# Mutations in a minibinder against a Cytophagales sensor of an ECF-type sigma factor

The surface covered by the binder was mostly helical and mixed hydrophobic side chains with charged ones, many of them arginines. It belonged to the target, a sensor of an ECF-type sigma factor from Cytophagales. The binder was a three-helix protein of 66 residues.

Target sequence: MKFWITGSLFFLLTVVSYAQQPAKEGQPNKEGQQRIRAAKITWITNRLNLTPDQAKDFWPLFNECEDKKREIRHRLRRLNGETNNLNASDETIRKNLKEVLDLRQQEVDLEREYQTKYLKVLNVKQLSELYKADQRFTQMLIERLNNRPHKEQDQH

Starting binder sequence: SDEFSEAGLVLKDVLDNYPYTEETLDEMISNFEDQLPKPEDEEDKELMKKILAELIKEYNEVKAAQ

Here is the predicted structure of the unmutated complex.
């Protein structure tokens, strides 16, 4: 018998192997999330034209900033949920409105702090491009999630 | 045409095989409200509202499945 007979057999084995590693717990979410992070790193590195030395110093700063922003965003989302609760008391709403302002101020202060830190590694044009590239990457995620048809003629 | 960039092609492959995580959706929602341009005409406003509603719906579904 010949193991070499078919691209069908090779294709079938490839498909089965890929299907045998479907959305497994701990693997599917972790692998997909890791691939998205790697894509973001490649995207931003290329858009800013980061040198290797810049990338080495930039990425720890960016990751630190993102971690701190995530903490603030989680707090803001929780407060919004509490404020919109039909059973929320006036006292709770008043407290939460004040805390939201504090958290929004913390976001601004954080961004100012990290712009100063970024400018020790990046030039001003690279910093401006960082914000645009990050925004565009989020748009790409949204476009793929929505699966909206926008097939351009360039795809053919 | 950044959809054909290396990143765009990776995202297409990932989304064909893996759902977005709660963390990724959380970041997308936050960035959508804070970083994307605000539309001025009514058609664009309706599109942005639909996108946000779809993100929130997906986020809630992923969160409930955990």
């Amino acid at each position: 018998m010949k193991f070499w007979i078919t691209g069908s057999l090779f294709f079938l084995l490839t498909v089965v192997s890929y299907a045998q590693q479907p959305a497994k717990e701990g693997q599917p979410n972790k692998e997909g999330q890791q691939r998205i992070r790697a894509a973001k790193i490649t995207w931003i590195t290329n858009r800013l034209n980061l040198t290797p030395d810049q990338a080495k110093d930039f990425w720890p700063l960016f990751n630190e900033c993102e971690d701190k922003k995530r903490e603030i965003r989680h707090r803001l989302r929780r407060l919004n949920g509490e404020t919109n609760n039909l059973n929320a008391s006036d006292e709770t709403i008043r407290k939460n409105l004040k805390e939201v302002l504090d958290l929004r101020q913390q976001e601004v202060d954080l961004e100012r702090e990290y712009q100063t830190k970024y400018l020790k590694v990046l030039n001003v044009k690279q910093l401006s491009e960082l914000y645009k590239a990050d925004q565009r990457f989020t748009q790409m995620l949204i476009e793929r999630l929505n699966n909206r048809p926008h097939k351009e003629q360039d795809q053919h | 045409s950044d959809e054909f960039s290396e990143a765009g092609l990776v995202l297409k492959d990932v989304l064909d095989n893996y759902p977005y995580t709660e963390e990724t959706l959380d970041e997308m929602i936050s960035n959508f409200e804070d970083q994307l341009p605000k539309p001025e005409d009514e058609e664009d406003k309706e599109l942005m509202k639909k996108i946000l509603a779809e993100l929130i719906k997906e986020y809630n579904e992923v969160k409930a499945a955990q």

All structures and effects on binding were computed, so they are plausible estimates and not measurements. Each mutant was made from and compared with the template, meaning the best design up to that point.

## Aspartate 26 to asparagine and glutamate 58 to glutamine

Binder Asp26, in helix 2, formed a hydrogen bond with target His74 and a salt bridge with Arg77. Binder Glu58, in helix 3, rested on target Leu145. With both acids changed to amides, computed binding went down sharply.

The mutant could not be placed reliably on the target. Losing negative charge beside a basic surface was a likely cause, although the two mutations were not tested separately.

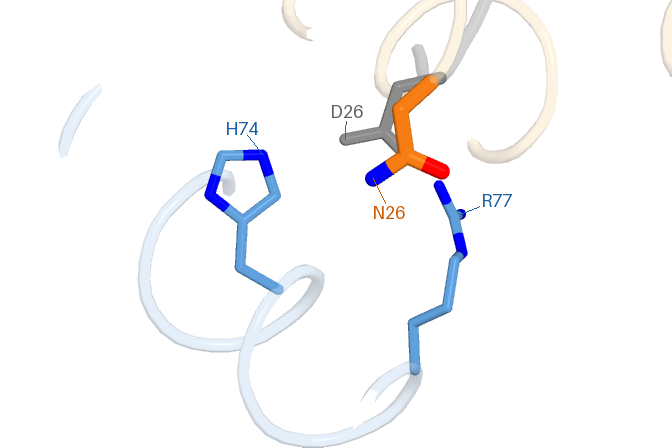
Aspartate 26 to asparagine, overlaid on the template's pose, with the old side chain gray, the new one orange and target His74 and Arg77 blue. In every panel, a dashed line is a polar contact in that particular model; only those that persist from model to model count as bonds in the text.

## Leucine 15 to glycine and serine 30 to phenylalanine

In helix 1, binder Leu15 lay against target Arg144, while Ser30 in binder helix 2 only grazed target Arg73 and Arg77. The double mutant was predicted to bind far more tightly and became the template.

The binder shifted, with Phe30 settling against target Glu66, Lys69 and Arg70, and Gly15 just reaching target Arg148 and Pro149. The backbone of binder Gly8 gained a hydrogen bond to target Arg144, while binder Tyr20 left target Leu141. The new ring probably suited the aliphatic stems of its charged neighbours, but the gain belonged to the pair of mutations.

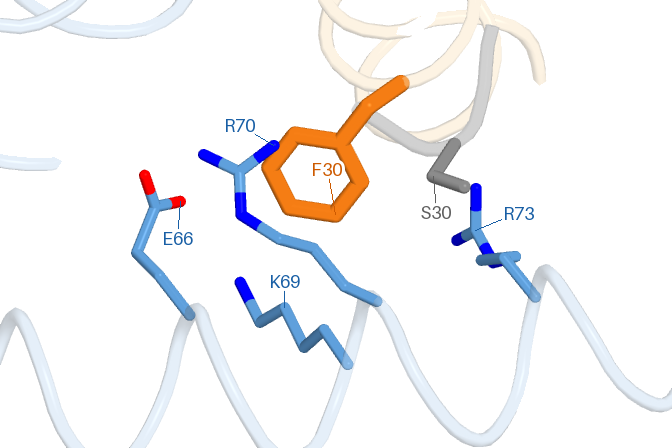
Serine 30 to phenylalanine beside target Glu66, Lys69, Arg70 and Arg73, with the old binder overlaid on the new pose.

## Lysine 12 to histidine

Binder Lys12, in helix 1, leaned on target Arg144. Histidine left computed binding about the same and was not kept. It touched the same arginine, suggesting that this contact did not require lysine.

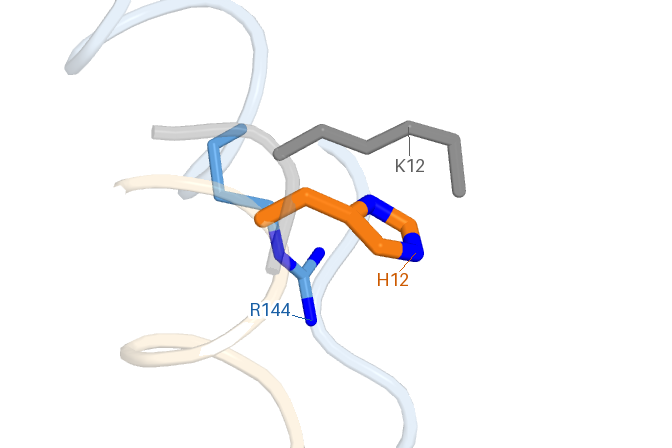
Lysine 12 to histidine beside target Arg144.

## Phenylalanine 30 to histidine

The ring of binder Phe30 covered target Glu66, Lys69 and Arg70. With histidine there, the mutant was predicted to bind far more weakly, and phenylalanine stayed.

No dependable bound arrangement emerged. A smaller, more polar ring was apparently a poor substitute, which pointed to hydrophobic surface as the useful property here.

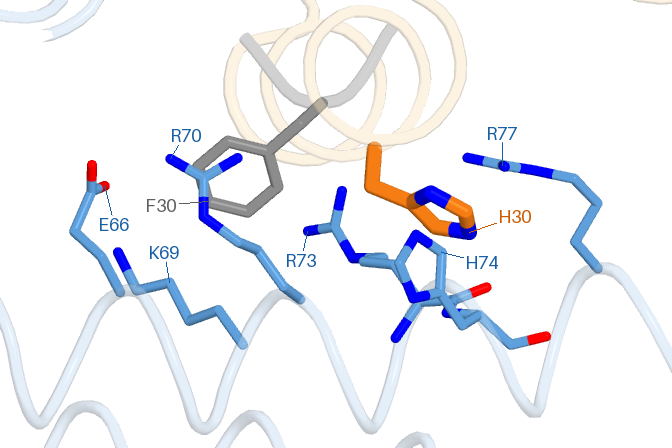
Phenylalanine 30 to histidine, overlaid on the template's pose, with target Glu66, Lys69, Arg70, Arg73, His74 and Arg77.

## Alanine 7 to isoleucine and tyrosine 20 to glutamate

Binder Ala7, in helix 1, sat against target Ala39 and Trp43, and Tyr20, in a binder loop, lay on target Arg148. Computed binding went down steeply when both were replaced, so the template stood.

The mutant's position on the target was uncertain. Isoleucine may have crowded a site sized for alanine, or glutamate may have failed to replace the packing of the tyrosine ring.

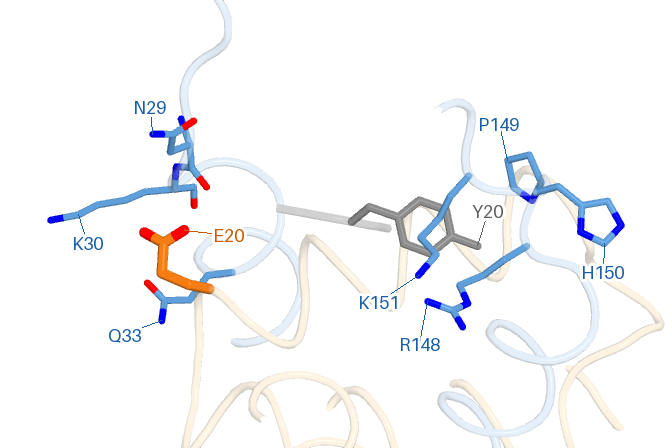
Tyrosine 20 to glutamate, overlaid on the template's pose, with target residues including Asn29, Gln33 and Arg148.

## Glutamate 3 to threonine and glutamate 58 to histidine

Glu3, in the binder's opening loop, brushed target Arg144, whereas binder Glu58 now formed salt bridges with target Arg148 and Lys151. This mutant was predicted to bind much more weakly and was set aside.

In a shifted pose, Thr3 made a backbone hydrogen bond with target Arg144, but His58 had no lasting partner. The lost salt bridges were a plausible cause. Both mutants that removed the charge at binder position 58 fared badly, though each carried a second mutation.

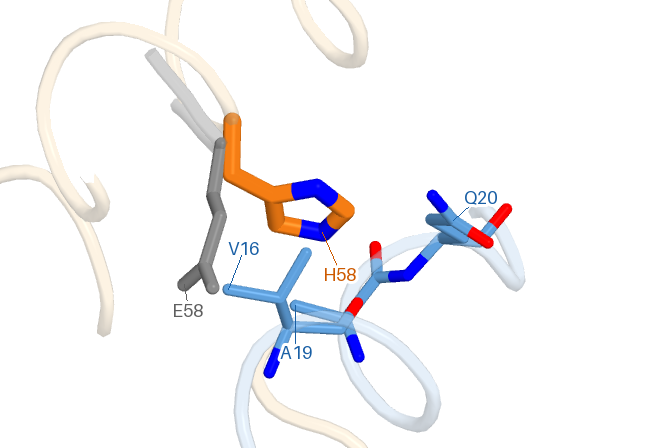
Glutamate 58 to histidine with target Val16, Ala19 and Gln20, the old binder overlaid on the new pose.

## Aspartate 2 to glycine

Binder Asp2, also in the opening loop, contacted target Trp43 and formed a salt bridge with Arg136. Removing its side chain made little difference to computed binding, and the template was retained.

Gly2 only skimmed target Trp43 and Met140. The salt bridge probably contributed little, as is common near a flexible chain end.

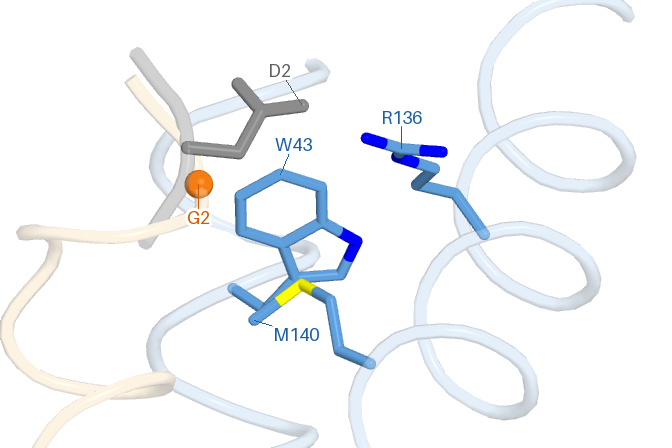
Aspartate 2 to glycine beside target Trp43, Arg136 and Met140.

## Aspartate 26 to tyrosine

Binder Asp26 still held its hydrogen bond to target His74 and its salt bridge to Arg77. Computed binding went down with tyrosine, which was not carried forward.

Tyr26 made only glancing contact with target Gln33, Arg70, His74 and Arg77, and binder Gly8 lost its hydrogen bond to target Arg144. Like the earlier double mutant containing asparagine, this suggested that the site favored a negative charge.

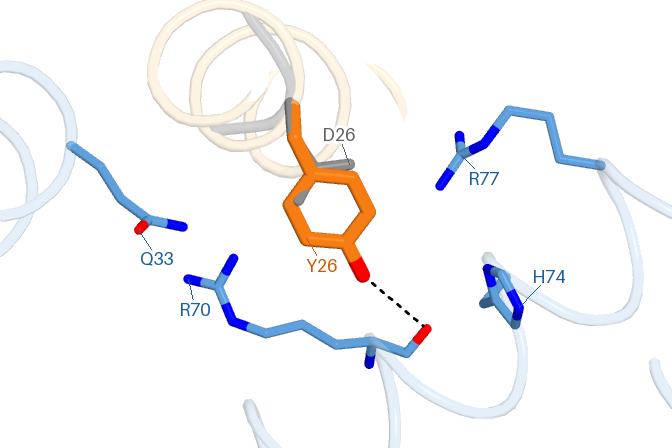
Aspartate 26 to tyrosine among target Gln33, Arg70, His74 and Arg77.

## Proline 39 to valine

Binder Pro39, in the loop after helix 2, had no persistent contact with the target. With valine, computed binding went up sharply, and this mutant became the template.

Val39 scarcely reached target Gln135, too little to explain the gain. Elsewhere, binder Tyr18 gained a hydrogen bond to target Arg35, and binder Phe30 and Asp34 met target Arg73 and Lys69, respectively. Releasing proline's backbone constraint may have let the helices seat better.

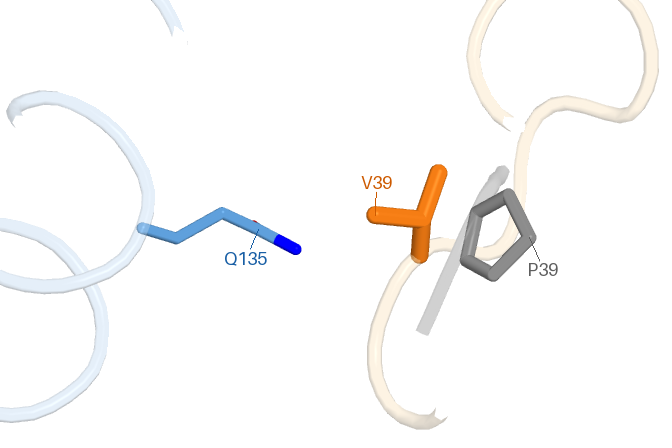
Proline 39 to valine near target Gln135.

## Leucine 11 to lysine

Binder Leu11, in helix 1, nestled among target Ile36, Ala39, Phe137, Met140 and Leu141. The lysine mutant was predicted to bind far more weakly and was dropped.

The binder moved, leaving Lys11 against target Arg144 and parting binder Asp2 from target Trp43 and Arg136. Burying a charge in that hydrophobic patch was presumably too costly.

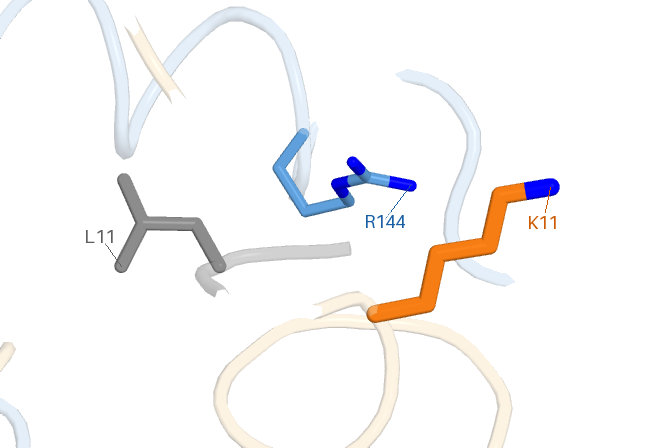
Leucine 11 to lysine beside target Arg144, with the old binder overlaid on the new pose.

## Glutamate 33 to valine

From helix 2, binder Glu33 formed salt bridges with target Arg73 and Arg77. Valine sent computed binding far down, so glutamate remained.

Val33 still touched target Arg73 but could not pair with either charge, and binder Lys38 lost a salt bridge to target Glu111. Packing alone seemed insufficient here, and valine's low helix propensity may have added to the cost.

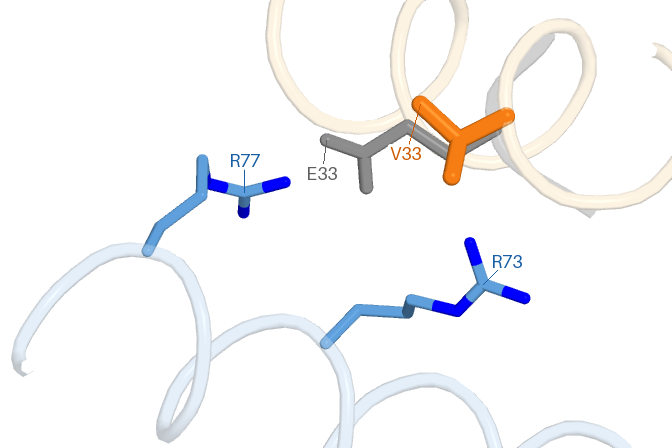
Glutamate 33 to valine beside target Arg73 and Arg77.

## Glycine 15 to valine

Binder Gly15, inherited from the earlier double mutation, made marginal contact with target Arg148 and Pro149. The valine mutant was predicted to bind more tightly and took over as the template.

Val15 packed against target Arg144, Leu145 and Arg148, although binder Tyr20 lost contact with that leucine. A compact hydrophobic side chain probably filled space that glycine had left empty. Valine was never compared directly with the original Leu15.

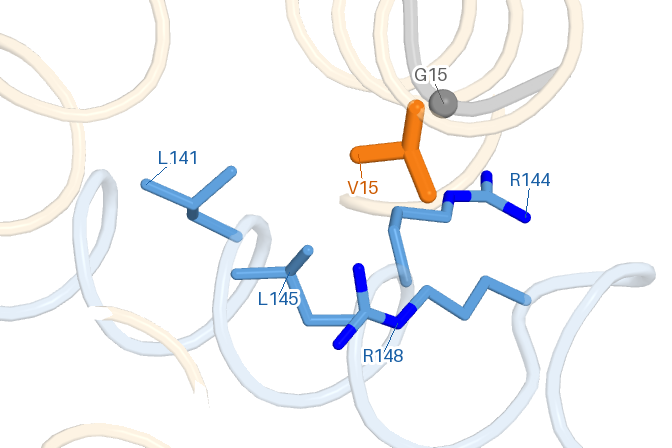
Glycine 15 to valine among target Leu141, Arg144, Leu145 and Arg148.

## Phenylalanine 32 to threonine and lysine 38 to tyrosine

In helix 2, binder Phe32 lay across target Leu141, Ile142 and Leu145. Binder Lys38 sat near the like charge of target Lys69 and made a backbone hydrogen bond with Gln135. Computed binding held roughly level after both mutations, and neither was adopted.

Thr32 retained only target Ile142, while Tyr38 preserved the backbone bond. Either the ring at binder position 32 was dispensable, or relief of charge repulsion offset its loss.

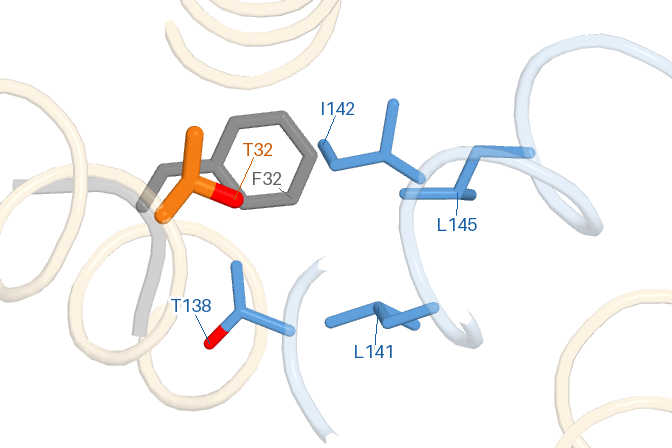
Phenylalanine 32 to threonine beside target Thr138, Leu141, Ile142 and Leu145.

## Leucine 47 to lysine

Binder Leu47, in helix 3, rested on target Ile142. The lysine mutant was predicted to bind about as tightly as the template, which stayed in place.

Lys47 lightly touched target Ile142 and Asn146. This position probably lay at the rim of the interface, where a charge could remain in water.

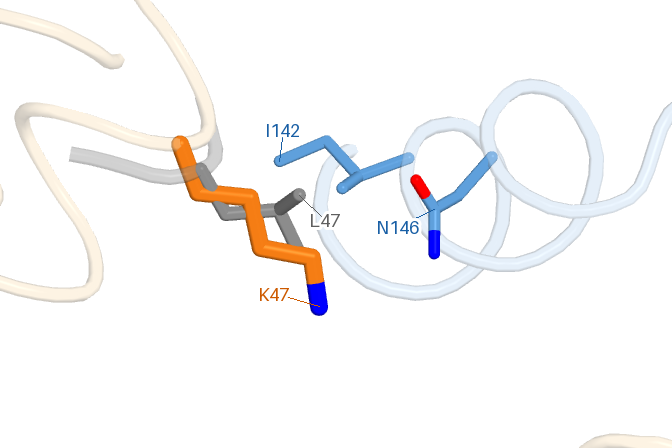
Leucine 47 to lysine near target Ile142 and Asn146.

## Alanine 7 to glycine and isoleucine 29 to lysine

Binder Ala7 contacted target Ala39 and Trp43, and Ile29, in binder helix 2, only just reached target Arg77. Together the mutations drove computed binding down heavily, and both were discarded.

No reliable complex was obtained. Glycine may have removed a snug methyl group and loosened helix 1, or lysine may have been repelled by target Arg77.

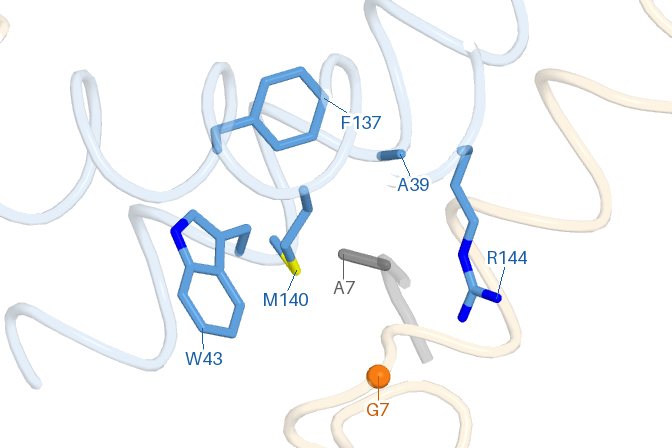
Alanine 7 to glycine, overlaid on the template's pose, with target Ala39, Trp43, Phe137, Met140 and Arg144.

## Aspartate 44 to methionine and isoleucine 51 to valine

In binder helix 3, Asp44 had no stable target partner, while Ile51 touched target Leu145 and Asn146. Computed binding was essentially unchanged in the double mutant, so the template was kept.

Met44 reached target Gln139, and Val51 held on to target Leu145 alone. Small gains and losses may have cancelled, or neither position mattered much.

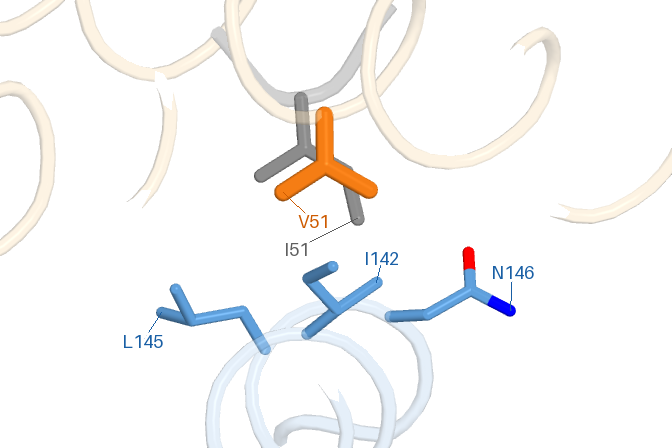
Isoleucine 51 to valine beside target Ile142, Leu145 and Asn146.

## The final design and the target's preferences

The best design carried leucine 15 to valine (by way of glycine), serine 30 to phenylalanine and proline 39 to valine. It was predicted to bind far more tightly than the starting binder, with a confidently modelled interface.

Final binder sequence: SDEFSEAGLVLKDVVDNYPYTEETLDEMIFNFEDQLPKVEDEEDKELMKKILAELIKEYNEVKAAQ

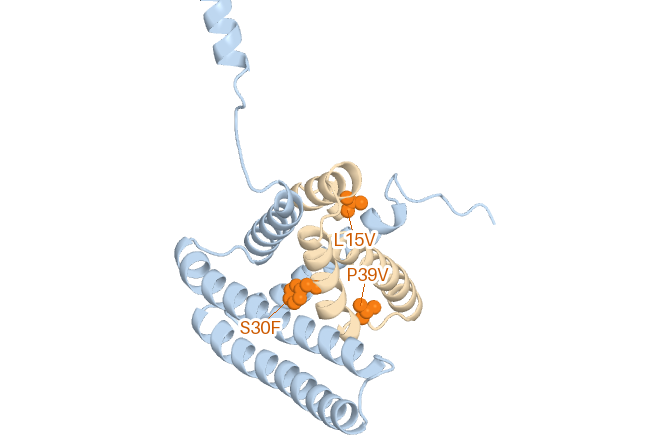
The final complex, with the target pale blue, the binder pale orange and the side chains that differ from the start as orange spheres.

Along binder helix 1, the predictions favored hydrophobic packing: Leu11 in the patch around target Ile36, Phe137, Met140 and Leu141, and valine over glycine at position 15. Alanine appeared to suit binder position 7 beside target Trp43, though only double mutants supported this. In helix 2, they favored a hydrophobic ring at position 30 and acids at 26 and 33, facing target Arg73, His74 and Arg77. Binder Glu58 probably helped by pairing with target Arg148, and valine was preferred to proline at loop position 39.

Binder positions 2, 12 and 47 tolerated the mutations tried, as did 32 with 38 and 44 with 51. The changes to avoid, according to the predictions, were a charge at binder position 11, a small polar ring at 30, and removal of the acids facing target Arg73, Arg77 and probably Arg148.